Our target was a DNA-(apurinic or apyrimidinic site) lyase from Eubacteriales: MIHKNIKDLDLQQIAQSGQCFRMERQNSSTFSIIAYGEYLEITQHGEDYTLSCSEREFQKLWREYLDLDTDYGEIKNSIDTEDSYLISAANYGWGIRILKQDLWEMIITFLISQNNNIPRIRNSVRRLCEAVGEKRDTKQGSAYFTFPSPEAVLEAGPEVLGSLGLGYREKYICRMAESVVEGSLDLEKLKKADYESAHKELMLQYGIGRKVADCICLFGLYHVEAFPVDTHIKKILDLHYPEGFPYLRYQGYAGVLQQYMFYYDLNQEGREKKENTISYKRGCTA

We started from this 63-residue minibinder: QEDYDLDDIDDALAFLDMVFNNPDKWAEFAVGMDVDDVKENIEDMPPDDQKAYAEEMYSELYE

Computed backbone of the complex, before any changes:
């Protein structure tokens, strides 16, 4: 158990930002994370954090995973002072970071994400890990399942994967596992590629379009200039940036800003529903 | 109604159309998703993928 003071981190915002699906709230202040085959419990009290790992494990895994060496305050301070929309989105999503997630996990996860919502993606990932991953025990005596390797997914095959409710995505997952195991998609080479090369290589794969490739580049390869565009982002760009989003101004980290806008838009829809139902409880909507 | 044979493409497409045009069923299946965007994506897919999505939708709504 270690203690850290961390600025610009909020676990609820990250868990709800659409980038990861194995970060779960355990109680009012504690989240669990499963990544790279390891399990973490992390408790937040303001800027003070308690992590259920050793200092060595923190330095080798969780510091990098949570992107703790990046100054998100500087990113937020770089936003054009005339862009009130983006400032509002960044203030709302103030604790979002781009997690440095496992490439293979992100490839499969974002295949699952197609024509799918966050709750069902979480369930599909959970079912996949329970069926094909490795069972491990936490120190508290509970169990978790690792994300299955490409070899494990390939060995499980269509019959096991077909029982998991993956729909049409099952065949993409099967073919992806085959490509990785056979070496036609070299993950180690992909990890070393620049954004343009990685994006192009990913789009050659069966079932990966532009948006999914950008998500994998952003979340699986940490190309933070990647800017995934789904229908939510497209509507934002049409409404707030009719002359175009200023990518050149935010060179090298536009993906962070995309996450602020994505999270803000998701919660605008939720707040609109709550405001229509219980608007008097908000009290601050003048 | 729940009497669709989803192995039959015409029944699968009819089921998809029923859900896409029923706001209550759509919201039950896919809260937070734009039905018009999903409809456009699915309508461009091969028949086997359309059937698979219909099966996914049926399972979520009725199983």
């Amino acid at each position: 158990m270690i203690h850290k003071n961390i600025k610009d981190l909020d676990l609820q915002q990250i868990a709800q930002s659409g980038q990861c699906f194995r970060m779960e709230r355990q109680n009012s202040s504690t989240f669990s994370i499963i990544a790279y085959g390891e399990y973490l419990e992390i408790t937040q009290h303001g800027e003070d954090y308690t992590l259920s790992c050793s200092e060595r494990e923190f330095q080798k895994l969780w510091r990098e995973y949570l992107d703790l060496d990046t100054d998100y305050g500087e990113i937020k301070n770089s936003i054009d002072t005339e862009d009130s929309y983006l400032i509002s989105a960044a203030n709302y999503g103030w604790g979002i970071r781009i997690l440095k997630q496992d490439l293979w996990e992100m490839i499969i996860t974002f295949l699952i994400s197609q024509n799918n919502n966050i709750p069902r993606i979480r369930n599909s990932v959970r079912r996949l890990c329970e069926a094909v991953g490795e069972k491990r025990d936490t120190k508290q005596g509970s169990a978790y399942f690792t994300f299955p390797s490409p070899e494990a997914v390939l060995e499980a095959g269509p019959e096991v994967l077909g029982s998991l409710g993956l729909g049409y995505r099952e065949k993409y997952i099967c073919r992806m596992a085959e490509s990785v195991v056979e070496g036609s998609l070299d993950l180690e080479k992909l990890k070393k590629a620049d954004y343009e090369s990685a994006h192009k290589e990913l789009m050659l794969q069966y079932g990966i379009g532009r948006k999914v490739a950008d998500c994998i580049c952003l979340f699986g390869l940490y190309h933070v200039e990647a800017f995934p565009v789904d229908t939510h982002i497209k509507k934002i760009l049409d409404l707030h940036y009719p002359e175009g989003f200023p990518y050149l101004r935010y060179q090298g980290y536009a993906g962070v800003l995309q996450q602020y806008m994505f999270y803000y838009d998701l919660n605008q829809e939720g707040r609109e529903k709550k405001e229509n139902t219980i608007s008097y409880k908000r009290g601050c909507t003048a | 109604q729940e009497d669709y044979d989803l192995d039959d493409i015409d029944d699968a497409l009819a089921f998809l159309d029923m859900v896409f045009n029923n706001p209550d069923k759509w919201a039950e299946f896919a809260v937070g998703m734009d039905v018009d965007d999903v409809k456009e994506n699915i309508e461009d897919m091969p028949p086997d993928d359309q059937k698979a999505y219909a099966e996914e939708m049926y399972s979520e709504l009725y199983e």

The site on the target included loop residues Asn115, Asn116 and Asn117, along with Tyr168, Tyr172, Thr231 and the basic residues Arg120, Arg169, Lys171 and Lys235 in helices. All structures were computed, and calculation, not measurement, decided whether a change helped binding, hurt it or left it alone. Every replacement was made in the binder.

The first step combined p.Phe29Gln, p.Val38His and p.Ala52Met, in helices 2, 3 and 4. Phe29 had rested on the target's Arg120, Val38 had grazed Asn115, and Ala52 had lain against Tyr168. When these were introduced, predicted binding declined sharply. No reliable pose emerged, so contacts could not identify a culprit, and the starting design stayed.

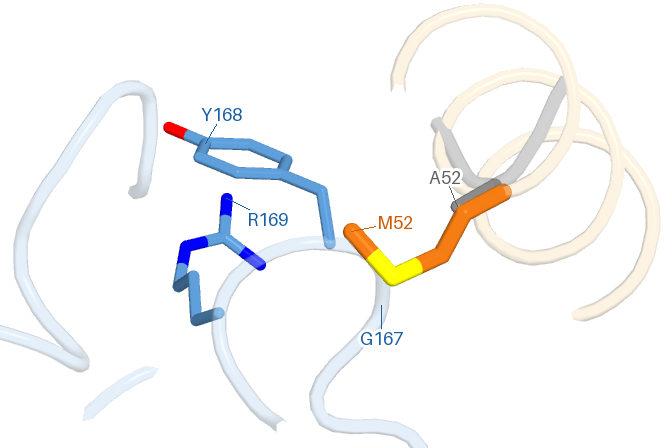
Here is p.Ala52Met, overlaid on the earlier pose, with the old side chain gray, the new one orange, and target Gly167, Tyr168 and Arg169 blue. Throughout, dashed lines are the polar contacts of just the one model drawn; some don't hold up in repeat predictions, and the text doesn't count them.

Next came p.Val31Thr and p.Asn41Leu. The loop backbone at Val31 had hydrogen-bonded to the target's Asn117, and Asn41, in helix 3, to Asn115. In simulations, this variant was predicted to bind less favorably than the best design so far. Thr31 kept the backbone bond and reached target Tyr280, but Leu41 only brushed Asn115. Losing that hydrogen bond plausibly outweighed the contacts gained elsewhere.

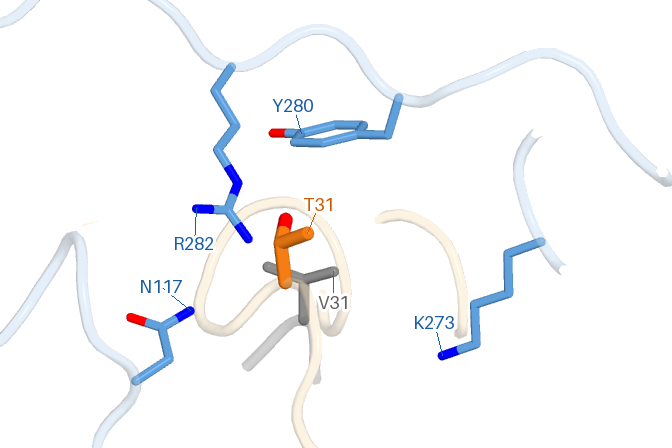
This view shows p.Val31Thr with target Asn117 and Tyr280.

Then p.Met45Trp changed a loop residue that had leaned on the target's Tyr168. The variant was predicted to bind far less strongly, and it could not be placed with confidence. Perhaps a rigid indole was too bulky for a space that flexible methionine could fit.

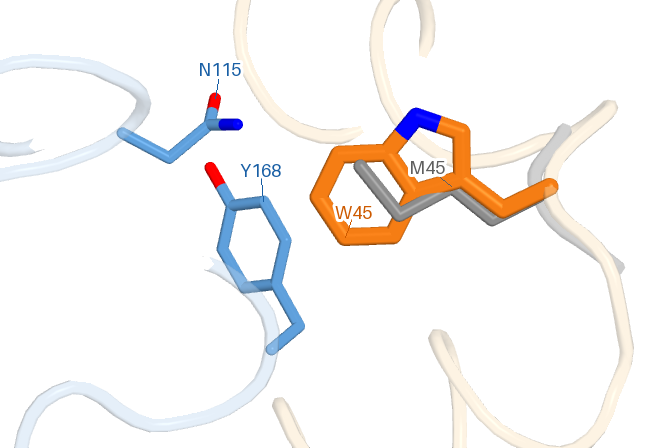
Target Asn115 and Tyr168 appear beside p.Met45Trp.

The fourth step brought p.Val38Pro, p.Ala52Leu and p.Glu56Arg. Val38 had been near the target's Asn115 and Ala52 against Tyr168, while Glu56, in helix 4, had formed salt bridges with Arg120 and Arg169. With these introduced, modelled binding fell steeply. There was no trustworthy pose to inspect, but a positive charge facing arginines and a proline within a helix were both reasonable suspects.

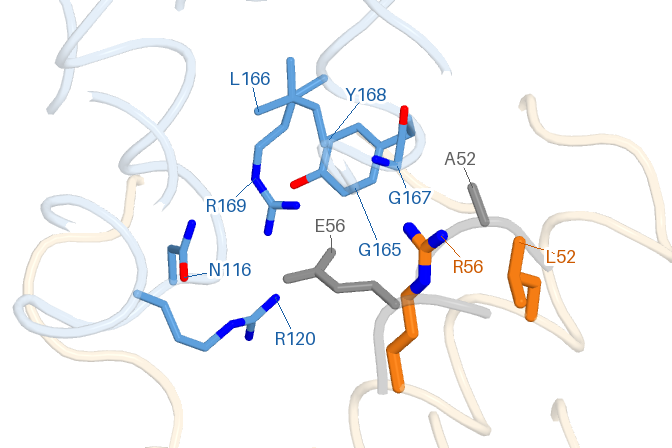
Here are p.Glu56Arg and p.Ala52Leu with target Arg120, Tyr168 and Arg169.

Another trio followed: p.Asp37Ser, p.Val38Asn and p.Glu56Asp. Asp37, in helix 3, had hydrogen-bonded to the target's Thr231, Val38 had skimmed Asn115, and Glu56 had paired with the arginines. In simulations of the complex, the variant's computed binding was far less favorable, and it found no dependable pose. Aspartate kept the charge at position 56 but may have lacked the reach, although either accompanying replacement could have been responsible.

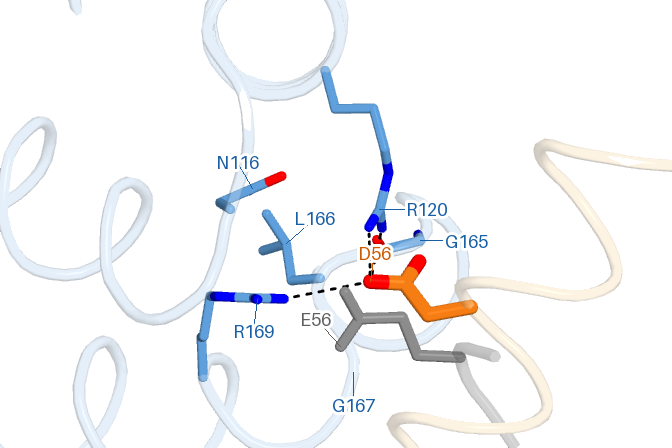
This close-up shows p.Glu56Asp with target Arg120 and Arg169.

The sixth step paired p.Met33Leu with p.Glu60Val. Met33, in a loop, had lain across the target's Asn115, Asn116 and Asn117, and Glu60, in helix 4, had scarcely reached Arg120. This variant was predicted to bind more strongly, and both replacements were carried forward. Leu33 met target Asn115, Asn116 and Arg282, Val60 remained marginal, and the binder's Phe29 gained a backbone hydrogen bond to Arg120. The less flexible leucine may have seated the loop better, but its effect was not isolated.

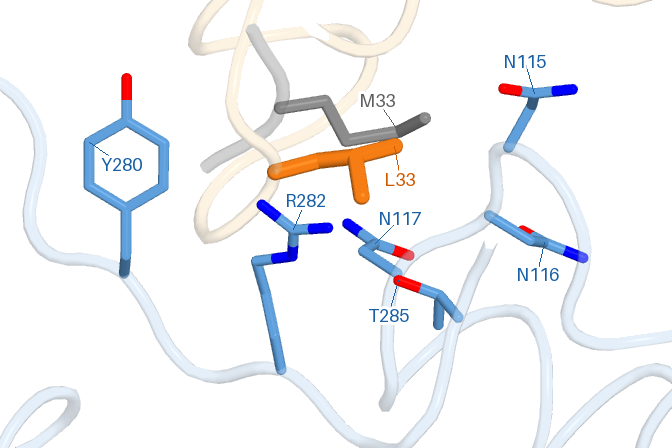
Target Asn115, Asn116, Asn117 and Arg282 are drawn around p.Met33Leu.

Onto that design went p.Val38Ser and p.Met45Ile, at residues then nestled against the target's Asn115 and Tyr168, respectively. When they were introduced, computed binding dropped greatly. No pose was convincing, so this step alone could not separate a lost hydrophobic side chain at 38 from a reshaped one at 45.

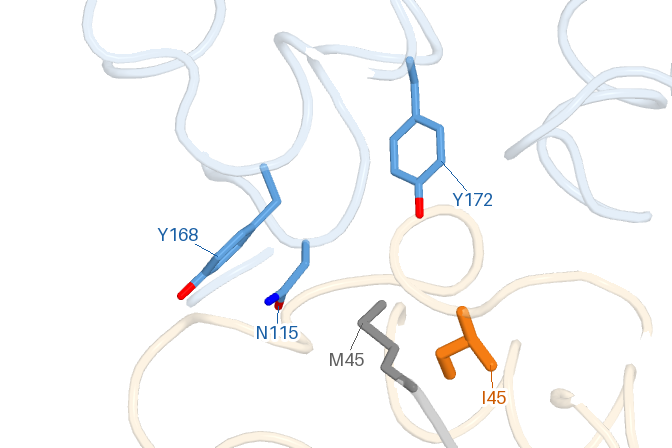
Here is p.Met45Ile with target Asn115, Tyr168 and Tyr172.

The eighth step combined p.Asp37Glu, p.Asp49Phe and p.Ala52Asp. Asp37 had bonded to the target's Thr231. In helix 4, Asp49 and Ala52 had both touched Tyr168, with Asp49 also salt-bridged to Lys171. In simulations, this variant was predicted to bind more favorably, and it became the best design so far. Glu37 kept the hydrogen bond, Phe49 spread over target Tyr168, Lys171 and Tyr172, and Asp52 took over the Lys171 salt bridge while touching Gly167 and Tyr168. The likely benefit was a division of labor: a ring covered the tyrosines, and the lysine still had an acidic partner.

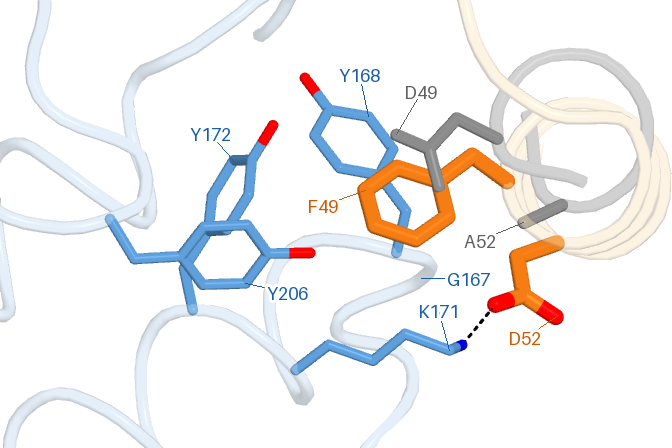
This view shows p.Asp49Phe and p.Ala52Asp with target Gly167, Tyr168, Lys171 and Tyr172.

Then came p.Val31Pro, where the binder's backbone had bonded to the target's Asn117. The variant was predicted to bind about as strongly as the best design so far, and it was not kept. Proline, which has no amide hydrogen to donate, only grazed Asn117. The binder's Phe29 recovered its backbone bond to Arg120, lost in the previous step, which may have compensated.

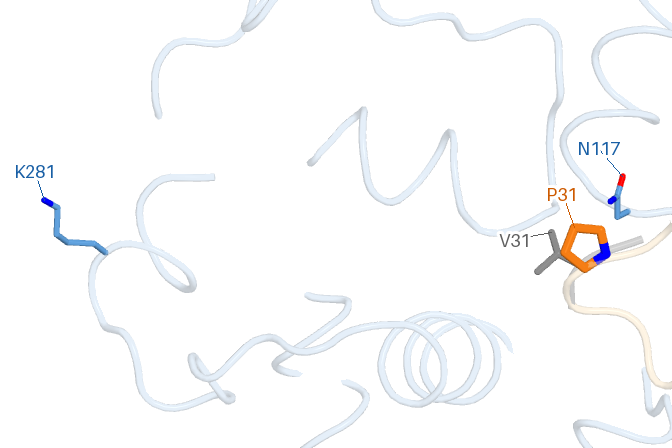
Target Asn117 and Lys281 appear with p.Val31Pro.

The tenth step made p.Asp34Asn and p.Ile42Thr. Asp34, in a loop, had formed a salt bridge with the target's Lys235, and Ile42, in helix 3, had pressed against Asn115. With both introduced, predicted binding declined. Asn34 merely brushed target Thr231, and Thr42 made no lasting contact. The lost charge, the lost hydrophobic contact or both could explain this.

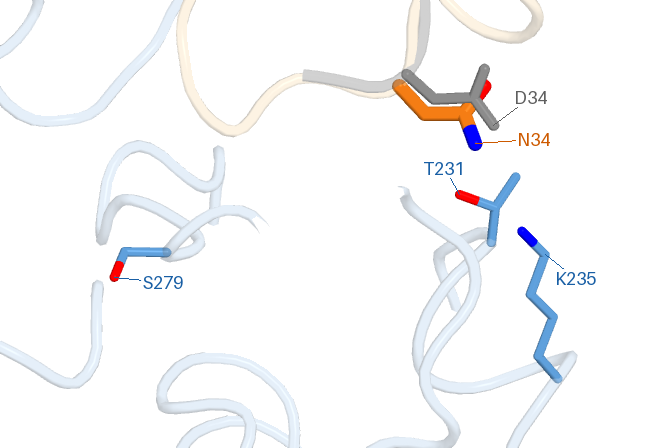
Here is p.Asp34Asn with target Thr231 and Lys235.

Next, p.Leu33Met and p.Phe49Asp restored two starting residues. Leu33 had covered the target's asparagine loop, and Phe49 its Tyr168, Lys171 and Tyr172. From simulations of the complex, the variant was expected to bind less favorably. Met33 touched the same asparagines, while Asp49 hydrogen-bonded to Tyr172 and reclaimed Lys171 as the binder's Asp52 lost its salt bridge. That suggested two acids competing for one lysine served less well than a ring and an acid, though position 33 may have contributed.

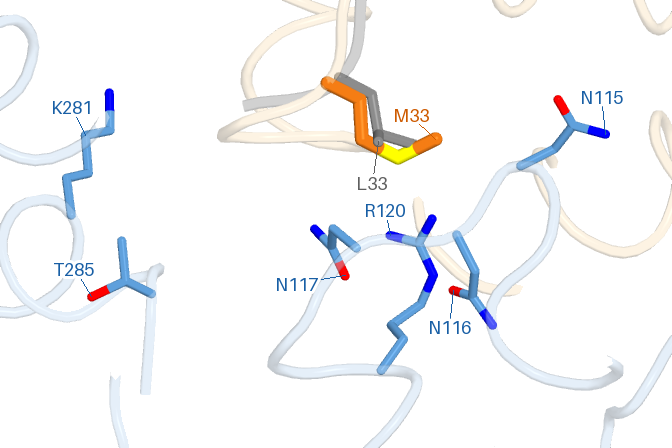
This close-up shows p.Leu33Met with target Asn115, Asn116 and Asn117.

The twelfth step altered helix 4 with p.Asp52Phe, p.Tyr53Phe and p.Glu56Gln. Asp52 had paired with the target's Lys171, and Glu56 with Arg120 and Arg169. Tyr53 had touched Tyr168 and Asn115, hydrogen-bonding to the latter's backbone. The variant was predicted to bind far less strongly, with no credible pose. Removing both charges and the hydroxyl probably stripped this helix of its polar anchors, though their individual worth remained unknown.

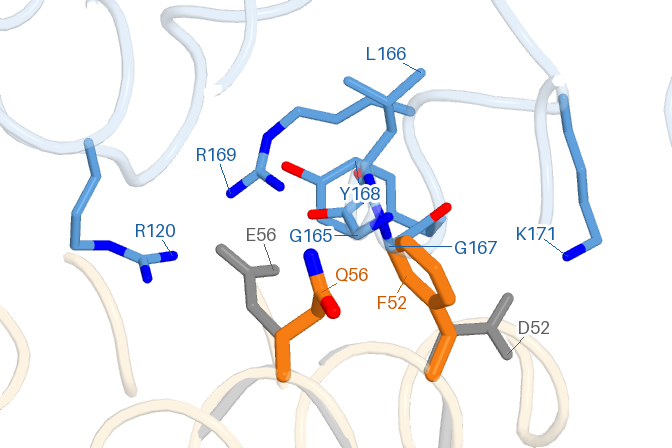
Overlaid on the earlier pose, p.Glu56Gln and p.Asp52Phe appear with target Arg120, Arg169 and Lys171.

Then p.Met45Ile returned by itself, at the methionine lying on the target's Tyr168. When it was introduced, modelled binding held about steady, and methionine stayed. Ile45 still met Tyr168, now joined by the binder's Ile42. This cast suspicion on p.Val38Ser in the seventh step, although the surrounding design had changed since.

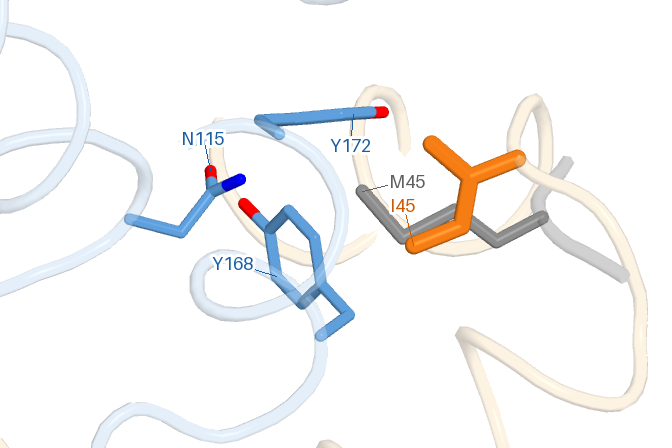
Target Asn115, Tyr168 and Tyr172 are drawn around p.Met45Ile.

At the same contact with the target's Tyr168, the next step made p.Met45Gly. In simulations, this variant was predicted to bind far less favorably. Gly45 had no stable contact, the binder shifted, and its Phe49 and Asp52 lost their packing against Lys171 and Gly167, respectively. Taken with tryptophan and isoleucine, this suggested that position 45 needed a medium-sized hydrophobic side chain.

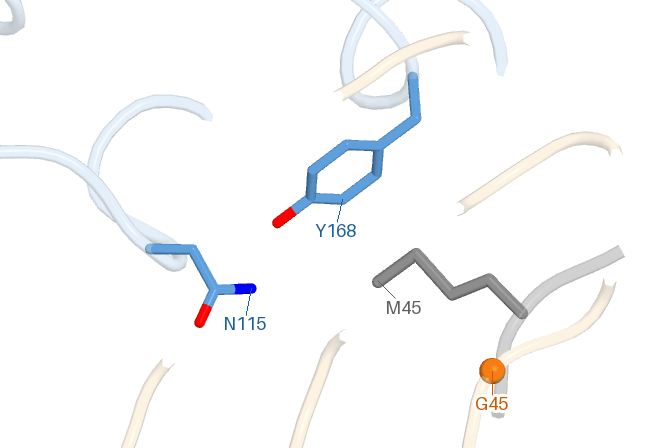
Here is p.Met45Gly with target Asn115 and Tyr168.

The fifteenth step, p.Ala30Gly, changed a loop residue that had only glanced off the target's Asn117. The variant was predicted to bind more strongly, and it was kept. Gly30 made no persistent contact itself. Elsewhere in the binder, Phe29 regained its backbone bond to Arg120, Val60 settled against that arginine as Glu56 let go of it, and Asn41 drew against Asn115. Glycine's backbone freedom may have allowed this rearrangement.

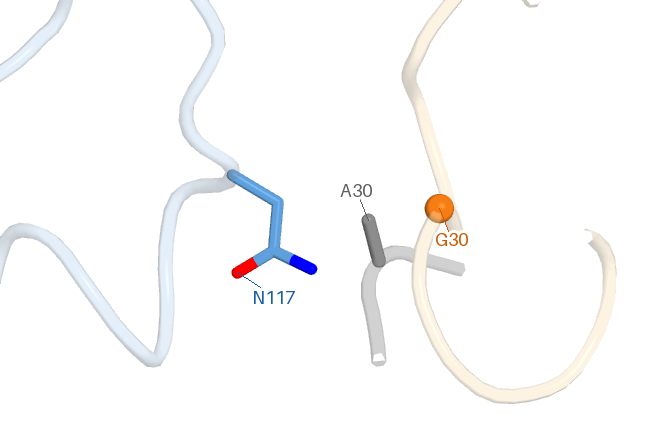
This view shows p.Ala30Gly with target Asn117.

The best design overall thus carried p.Ala30Gly, p.Met33Leu, p.Asp37Glu, p.Asp49Phe, p.Ala52Asp and p.Glu60Val. It was predicted to bind far better than the start, with a confidently modelled interface, and its sequence was: QEDYDLDDIDDALAFLDMVFNNPDKWAEFGVGLDVDEVKENIEDMPPDFQKDYAEEMYSVLYE

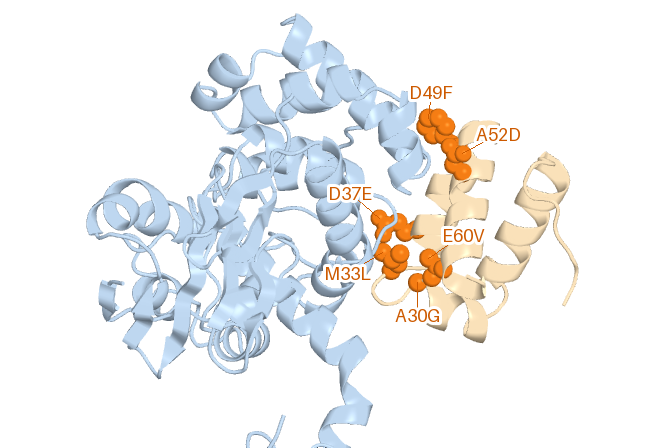
The whole final complex shows the target in pale blue and the binder in pale orange, with side chains that differ from the start as orange spheres.

So what did this target want from a binder? Around its Tyr168, Lys171 and Tyr172, the predictions favored a medium hydrophobic residue at binder position 45 and an aromatic ring at 49 together with an acid at 52. Along its asparagine loop, they favored a design with leucine at 33, valine at 38 and hydrogen bonds from Asn41 and Tyr53, with glycine nearby at 30. The binder's Phe29 and Val60 lay against target Arg120, Glu56 paired with Arg169, and Glu37 bonded to Thr231.

The clearest things to avoid, by these predictions, were tryptophan and glycine at 45. Every variant that replaced Val38 or Glu56 also fared far worse, and those losing Asn41, or Asp34 with Ile42, fared worse. Those replacements always came in company, however, so they were grounds for caution rather than rules for single positions.